The target is a PilZ domain-containing protein from Sphingomonadaceae.

Target sequence: MTDQGGSQITGAPQRRNAPRHKLFEPVTLHLSGIETRAHFLDLSSSGALVHSDAPPPPGAYVGVHAPSLETSGRVRWVNGKRFGIQFSQLLTVEVINKLIRPR

Starting nanobody, numbered sequentially along the chain: QVQLVESGGALVQPGGSLRLSCAASGFSISNSGVRWYRQAPGKEREWVAGMLPEEDVISYEDSVKGRFTISRDDARNTVYLQMNSLKPEDTAVYYCNVYSTRDYWGQGTQVTVSS

Modelled complex:
């Protein structure tokens, strides 16, 4: 859970948490050839809180698709219809802004 | 013709209440997700509230939680935002969004909270 979404953060005195943004954004998950509707409820550069009627199992590696986003991530925990994913690569500020501010 | 039209924006005093409406025509809101966004002067548009078709998930941005209520009336093809305990920082143009396979936006309605 360090800064290490693929870059070193010089001078950070402790584990750095990216800003979290509340949103309500439809996404499509892809796992094993199956597409599932889901929604991002919370988002940072490193991960998301996701809701789905059919959550993937913990540890699964899922594709994530929306009009302004094509990425992948690993499911870190599942609780009911909600789960947390960690993205394979940090999302840029530009991608985050398109998701939270859609025009 | 397809459109979403927001209404109900007004000038109100702090602590007041407003009910925004968003009427859809030319398509049904049934089976669609619905959201409200707002844009304050000089700021970026931000998400306020969202609701899935069966009310399975209803969610609010932290600063409005407990004060605002999103709702829908599929028979009237209309989405609502009840806004209570309004604050000056709620001043913004409010936009309705309805989405399924297509993404529809209204033109916005102005809410101004000023003493």
């Amino acid at each position: 859970m360090t800064d290490q979404g693929g870059s070193q953060i010089t001078g950070a005195p402790q584990r750095r948490n990216a800003p979290r943004h509340k949103l309500f954004e439809p996404v499509t998950l892809h796992l094993s050839g199956i597409e599932t509707r889901a929604h991002f409820l919370d988002l940072s550069s490193s991960g998301a809180l996701v809701h789905s009627d059919a959550p993937p199992p913990p540890g699964a590696y899922v594709g994530v698709h929306a009009p302004s986003l094509e990425t992948s991530g690993r499911v870190r925990w599942v609780n009911g219809k909600r789960f947390g994913i960690q993205f394979s690569q940090l999302l840029t500020v530009e991608v985050i802004n398109k998701l939270i501010r859609p025009r | 013709q397809v459109q979403l039209v927001e209404s109900g924006g007004a000038l109100v005093q702090p602590g007041g209440s407003l009910r925004l409406s968003c009427a859809a025509s030319g398509f049904s809101i049934s089976n669609s997700g619905v959201r409200w966004y707002r844009q304050a002067p000089g700021k970026e548009r931000e998400w306020v509230a969202g609701m899935l078709p069966e009310e399975d998930v209803i969610s609010y941005e932290d600063s409005v939680k407990g004060r605002f209520t999103i709702s829908r009336d599929d028979a009237r093809n209309t989405v609502y935002l009840q806004m209570n305990s309004l604050k000056p920082e709620d001043t913004a143009v409010y936009y309705c969004n309805v989405y399924s396979t297509r993404d529809y936006w209204g033109q916005g309605t102005q809410v101004t909270v000023s003493s």

The structures and binding effects described here are computed, and only experiments could confirm them.

The first round puts serine in place of the binder's Gly50, in CDR2, and is expected to hurt badly. The glycine only grazes the target's Phe24, yet with serine no reliable pose emerges, suggesting there is little room for a side chain. The starting design remains the baseline.

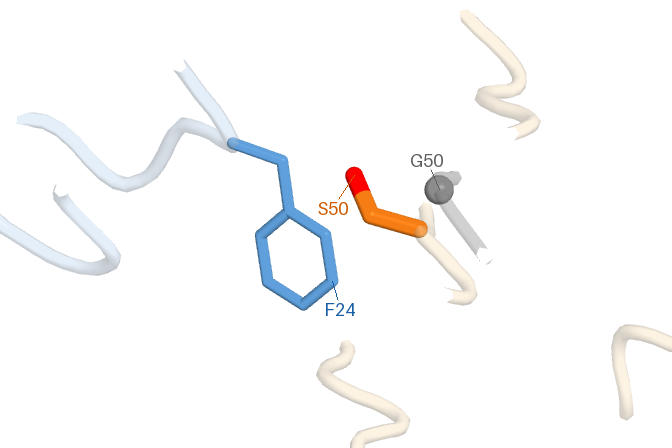
Serine in place of Gly50 near the target's Phe24, with the old side chain gray, the new one orange and target residues blue. The close-ups each come from a single predicted structure, whose polar contacts are dashed; the text goes by what most predictions agree on, which may be fewer bonds.

Threonine in place of Val57, also in CDR2, is expected to hurt and is dropped. Valine rests against the target's Phe24 and His51, whereas the threonine variant has no dependable pose. The two side chains are similar in shape, so the likely problem is a hydroxyl where the rings favor a methyl group.

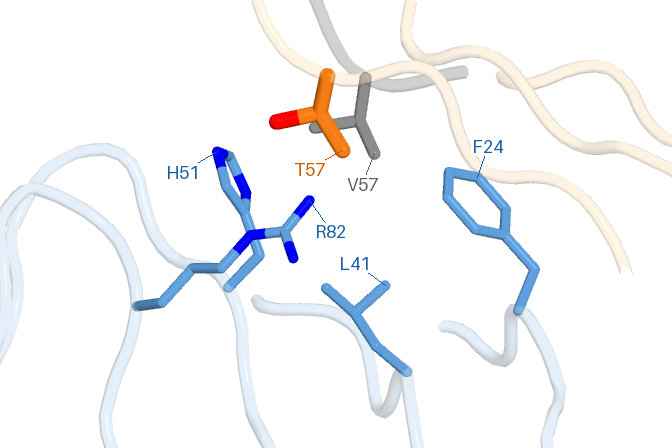
Threonine in place of Val57, with the target's Phe24, Leu41, His51 and Arg82.

With serine in place of Leu52 in CDR2, the change is expected to help greatly, and this variant becomes the baseline. Leucine packs against the target's Phe24 and His39, while serine just brushes them. Less contact is favored here, perhaps because leucine crowds the loop against the target.

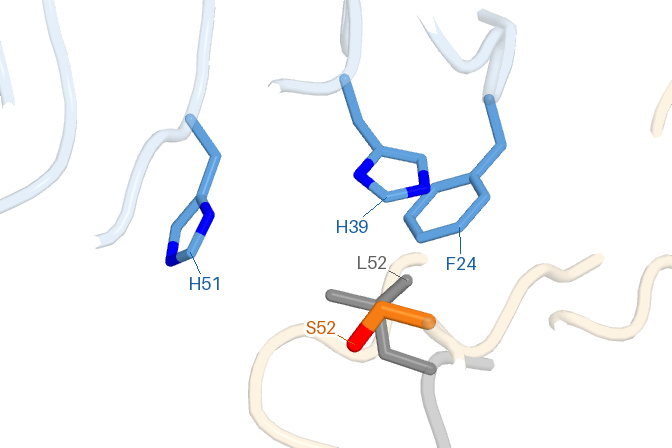
Serine in place of Leu52, with the target's Phe24, His39 and His51.

The next round combines leucine in place of Gly50, methionine in place of Ser52 and tryptophan in place of Asp103. It is expected to hurt severely and is discarded. Asp103, in CDR3, has no stable contact to lose, but the other substitutions add bulk beside the target's Phe24. Crowding could explain why no credible pose remains.

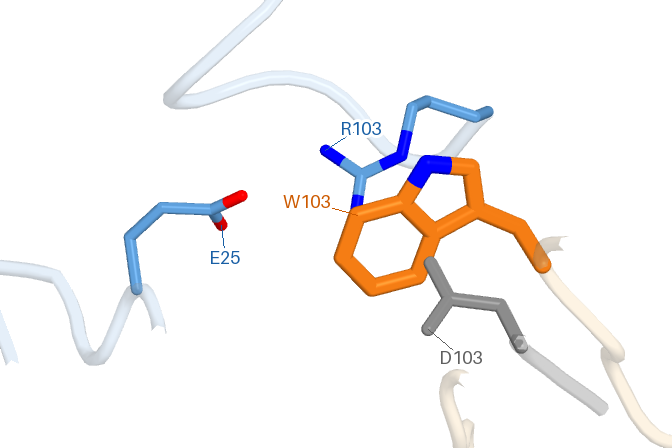
Tryptophan in place of Asp103, overlaid on the baseline pose, with the target's Glu25 and Arg103.

Lysine in place of both Arg35 and Gly50, with leucine in place of Tyr99, is expected to hurt heavily, so the baseline stands. Arg35, in CDR1, lies against the target's Phe24, hydrogen bonds to its backbone and forms a salt bridge with Glu25. Tyr99, in CDR3, contacts the target's Pro26 and hydrogen bonds to His39. The variant has no reliable pose, and any of the three substitutions could be responsible.

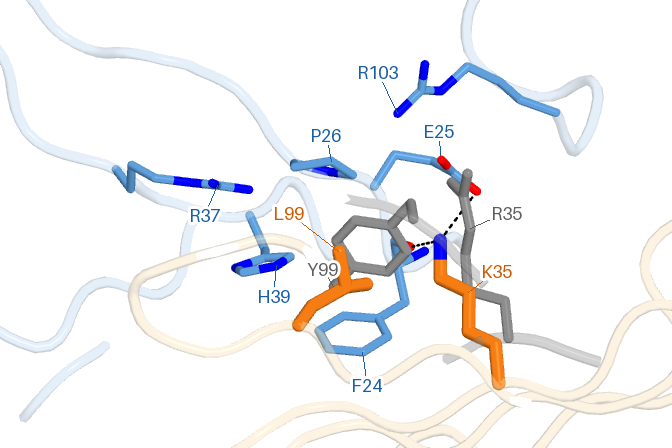
Lysine in place of Arg35 and leucine in place of Tyr99, with target residues including Phe24, Glu25, Pro26 and His39.

Serine in place of Gly33 and proline in place of Glu55 are together expected to help, and both enter the baseline. Neither original residue has a steady contact. Ser33, in CDR1, now packs against the target's Pro26 and hydrogen bonds to His39, while the binder's Tyr99 loses its bond to that histidine.

Pro55 makes no lasting contact but may stiffen CDR2. Nearby, the binder's Pro53 settles against the target's Arg37, and the binder's Asp56 gains packing and a backbone hydrogen bond with the target's His51. The benefit cannot be assigned to either substitution alone.

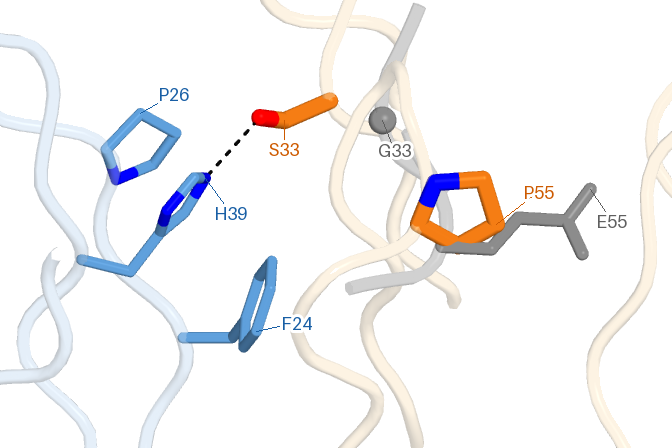
Serine in place of Gly33 and proline in place of Glu55, with the target's Phe24, Pro26 and His39.

On its own, serine in place of Asp56 is expected to hurt considerably and is not kept. The aspartate sits close to the like-charged Asp53 of the target, but also packs against it and His51. Serine holds no steady contact and the pose shifts, taking the binder's Pro53, Val57 and Ser59 off the target's Arg37, Leu41 and Phe24, respectively. Those losses seem to outweigh any relief from repulsion.

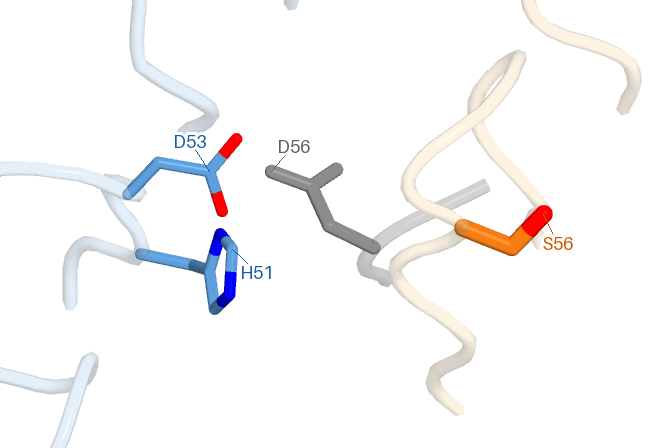
Serine in place of Asp56, with the target's His51 and Asp53.

A round with valine in place of Asn31, glutamine in place of Ser52 and glutamate in place of Asp56 is expected to hurt sharply and is set aside. Asn31, in CDR1, only skims the target's Arg37. The other substitutions lengthen CDR2 side chains near the target's Phe24 and His51, which may be why no convincing pose is found.

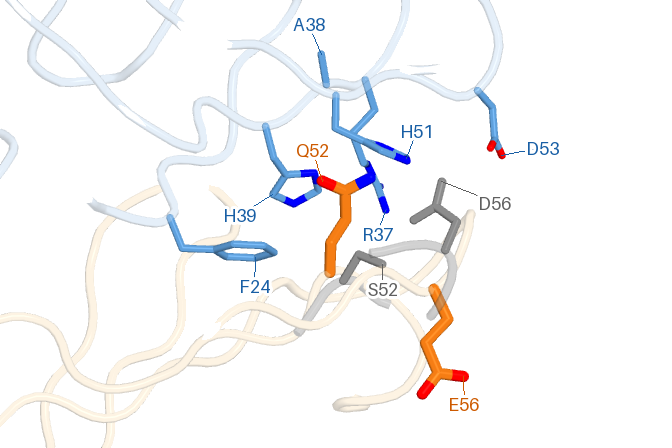
Glutamine in place of Ser52 and glutamate in place of Asp56, overlaid on the baseline pose, with target residues including Phe24, His39, His51 and Asp53.

Valine in place of Ile29, leucine in place of Val34 and serine in place of Asp56 are expected to help as a set, giving a new baseline. In CDR1, position 29 still has no steady contact, and Leu34 gains a light touch on the target's Phe24. Ser56 gives up the contacts with the target's His51 and hydrogen bonds to Asp53. The binder's Glu54 forms a salt bridge with the target's Arg37, though it also nears the like-charged Asp53.

Since Ser56 alone is unfavorable, its effect evidently depends on the CDR1 substitutions, which may alter how the loops sit.

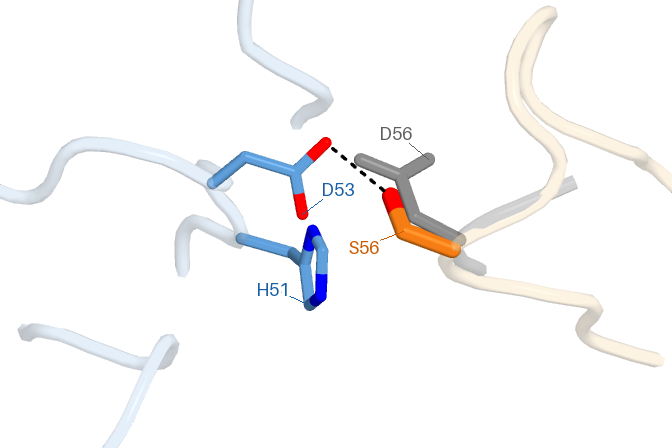
Serine in place of Asp56, with the target's His51 and Asp53.

Serine in place of Asn31 with aspartate in place of Glu54 is expected to hurt, leaving the baseline unchanged. Position 31 grazes the target's Arg37 either way. The shorter acid at 54 loses the salt bridge to that arginine yet stays near the target's Asp53, apparently keeping the repulsion without the attraction. The binder's Ser56 also loses its hydrogen bond, and Val57 leaves the target's Leu41.

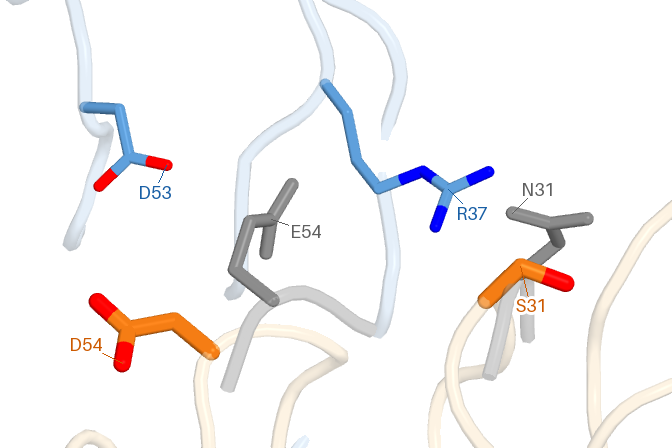
Aspartate in place of Glu54 and serine in place of Asn31, with the target's Arg37 and Asp53.

Next come alanine in place of Ser52, lysine in place of Ser56 and glycine in place of Asp103, which are expected to hurt markedly and are dropped. Ala52 packs against the target's Phe24, and Gly103 brushes the target's Arg103. Despite its complementary charge, Lys56 makes no steady contact to replace serine's bond with the target's Asp53. The binder's Pro53 and Glu54 both leave the target's Arg37, suggesting that CDR2 is seated differently.

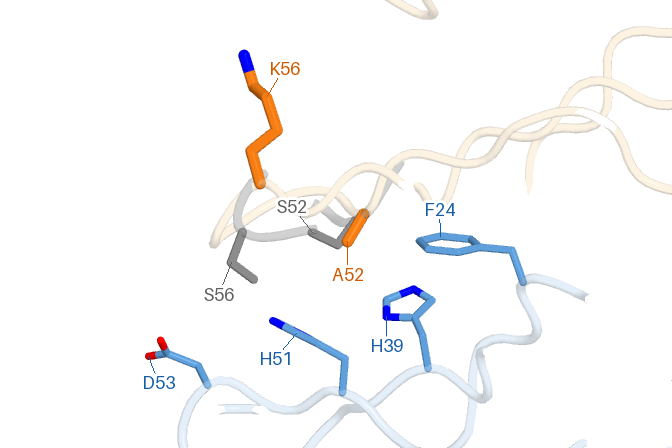
Alanine in place of Ser52 and lysine in place of Ser56, with the target's Phe24, His39, His51 and Asp53.

Leucine in place of both Ser33 and Ser52, plus methionine in place of Leu34, is expected to hurt badly and is not adopted. No trustworthy pose remains. Leucine cannot make Ser33's hydrogen bond to the target's His39, and at 52 it restores the bulk removed earlier, so either could contribute.

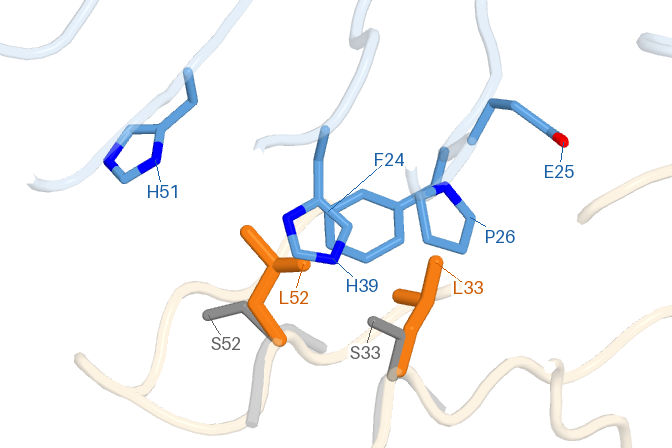
Leucine in place of Ser33 and Ser52, overlaid on the baseline pose, with target residues including Phe24, Pro26 and His39.

Pairing methionine in place of Leu34 with leucine in place of Ser56 is expected to hurt substantially, and the baseline holds. Met34 loses the light contact with the target's Phe24, and nonpolar Leu56 cannot hydrogen bond to the target's Asp53. The binder's Pro53 and Glu54 again part from the target's Arg37, and new packing elsewhere does not appear to compensate.

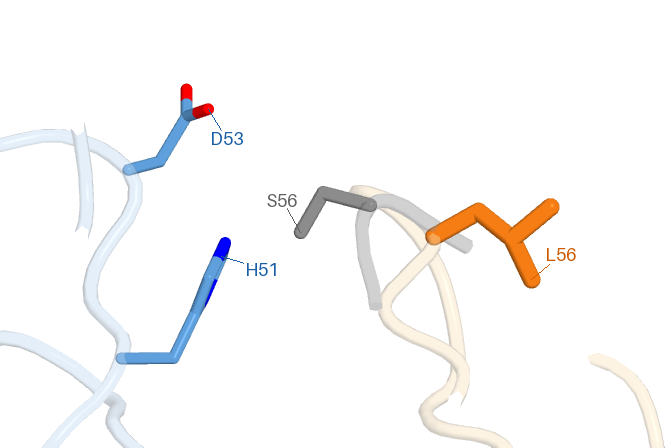
Leucine in place of Ser56, with the target's His51 and Asp53.

With valine in place of Leu34, aspartate in place of Gly50 and serine in place of Asp103, the round is expected to hurt severely and is discarded. The variant has no dependable pose. A plausible cause is the charged side chain at 50 beside the target's Phe24, where even serine is poorly tolerated.

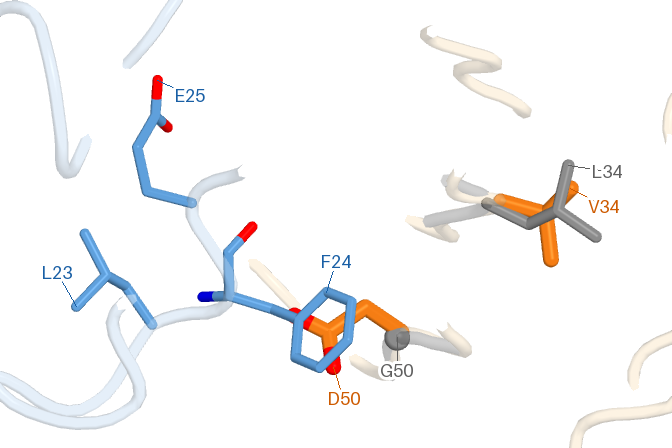
Aspartate in place of Gly50 and valine in place of Leu34, overlaid on the baseline pose, with the target's Leu23, Phe24 and Glu25.

Isoleucine in place of Arg35 is expected to hurt greatly and is not kept. It preserves packing against the target's Phe24 and Pro26, but loses the backbone hydrogen bond to Phe24 and the salt bridge with Glu25. The bridge from the binder's Glu54 to the target's Arg37 also disappears. Packing alone seems insufficient here.

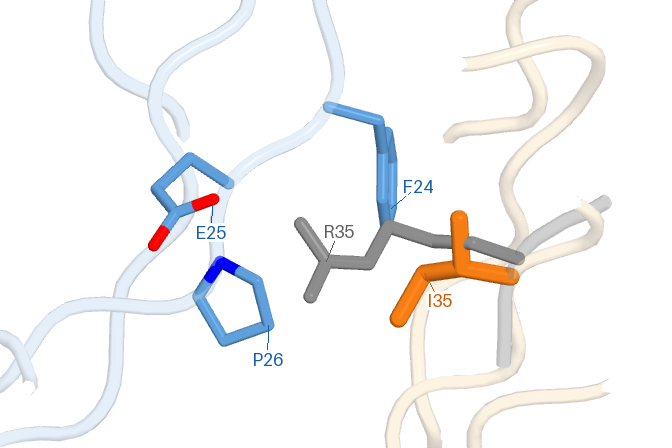
Isoleucine in place of Arg35, with the target's Phe24, Glu25 and Pro26.

Asparagine in place of Gly50, aspartate in place of Ser56 and arginine in place of Tyr99 are expected to hurt heavily, so none carries forward. Tyrosine's ring lies against the target's Pro26 and Pro67, a nonpolar surface ill suited to a charge. With position 50 also filled and an acid back near the target's Asp53, the lack of a reliable pose has several possible causes.

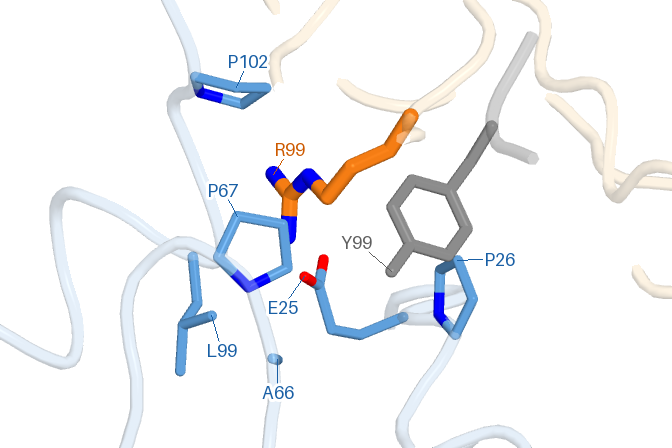
Arginine in place of Tyr99, overlaid on the baseline pose, with target residues including Glu25, Pro26 and Pro67.

Valine in place of Arg35 is expected to hurt sharply and is dropped. Of arginine's contacts, only packing against the target's Phe24 survives. The pose shifts, separating the binder's Glu54 and Tyr99 from the target's Arg37 and Pro67, respectively. As with isoleucine, the missing polar bonds are the likely cause.

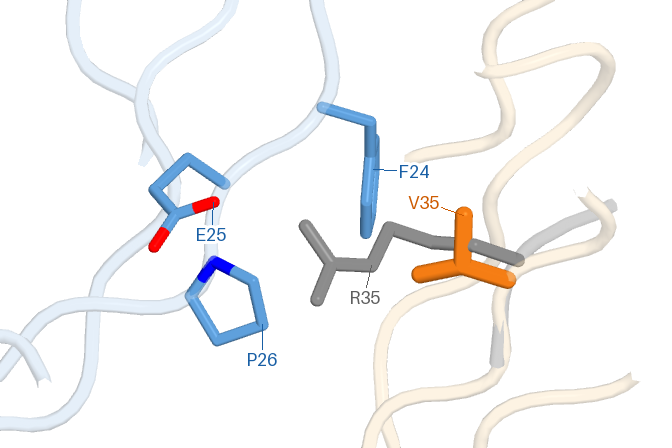
Valine in place of Arg35, with the target's Phe24, Glu25 and Pro26.

The best design overall carries Val29, Ser33, Leu34, Ser52, Pro55 and Ser56. It is predicted to be a large improvement on the start, with a confidently modelled interface.

Final sequence: QVQLVESGGALVQPGGSLRLSCAASGFSVSNSSLRWYRQAPGKEREWVAGMSPEPSVISYEDSVKGRFTISRDDARNTVYLQMNSLKPEDTAVYYCNVYSTRDYWGQGTQVTVSS

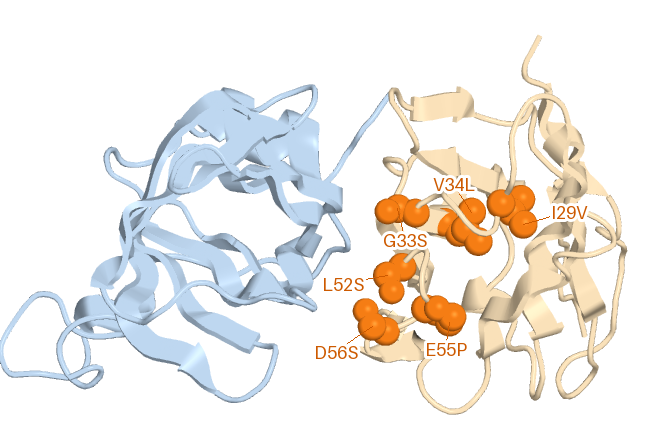
The final complex, with the target pale blue, the binder pale orange and side chains that differ from the start as orange spheres.

The predictions favor a binder built around the target's Phe24, with Trp47, Val57 and Ser59 packing against it and Arg35 bonding to its backbone and to Glu25. Beside it, they prefer glycine at binder position 50 and serine over leucine at 52.

In the favored arrangement, the binder's small, polar Ser33 bonds to the target's His39, and Tyr99 covers Pro26 and Pro67. The binder's Glu54 is long enough to reach the target's Arg37, and Ser56 bonds to the target's Asp53, though serine is favored there only alongside the Val29 and Leu34 pair. Framework contacts, never varied, complete the interface: the binder's Glu44 and Asp62 pair with the target's Arg101 and Lys22, and its Tyr37 and Trp105 rest on the target's Pro102.

The predictions argue against any side chain at binder position 50, bulk at 52, a nonpolar residue at 35, a hydroxyl at 57 and combinations that pull CDR2 away from the target's Arg37.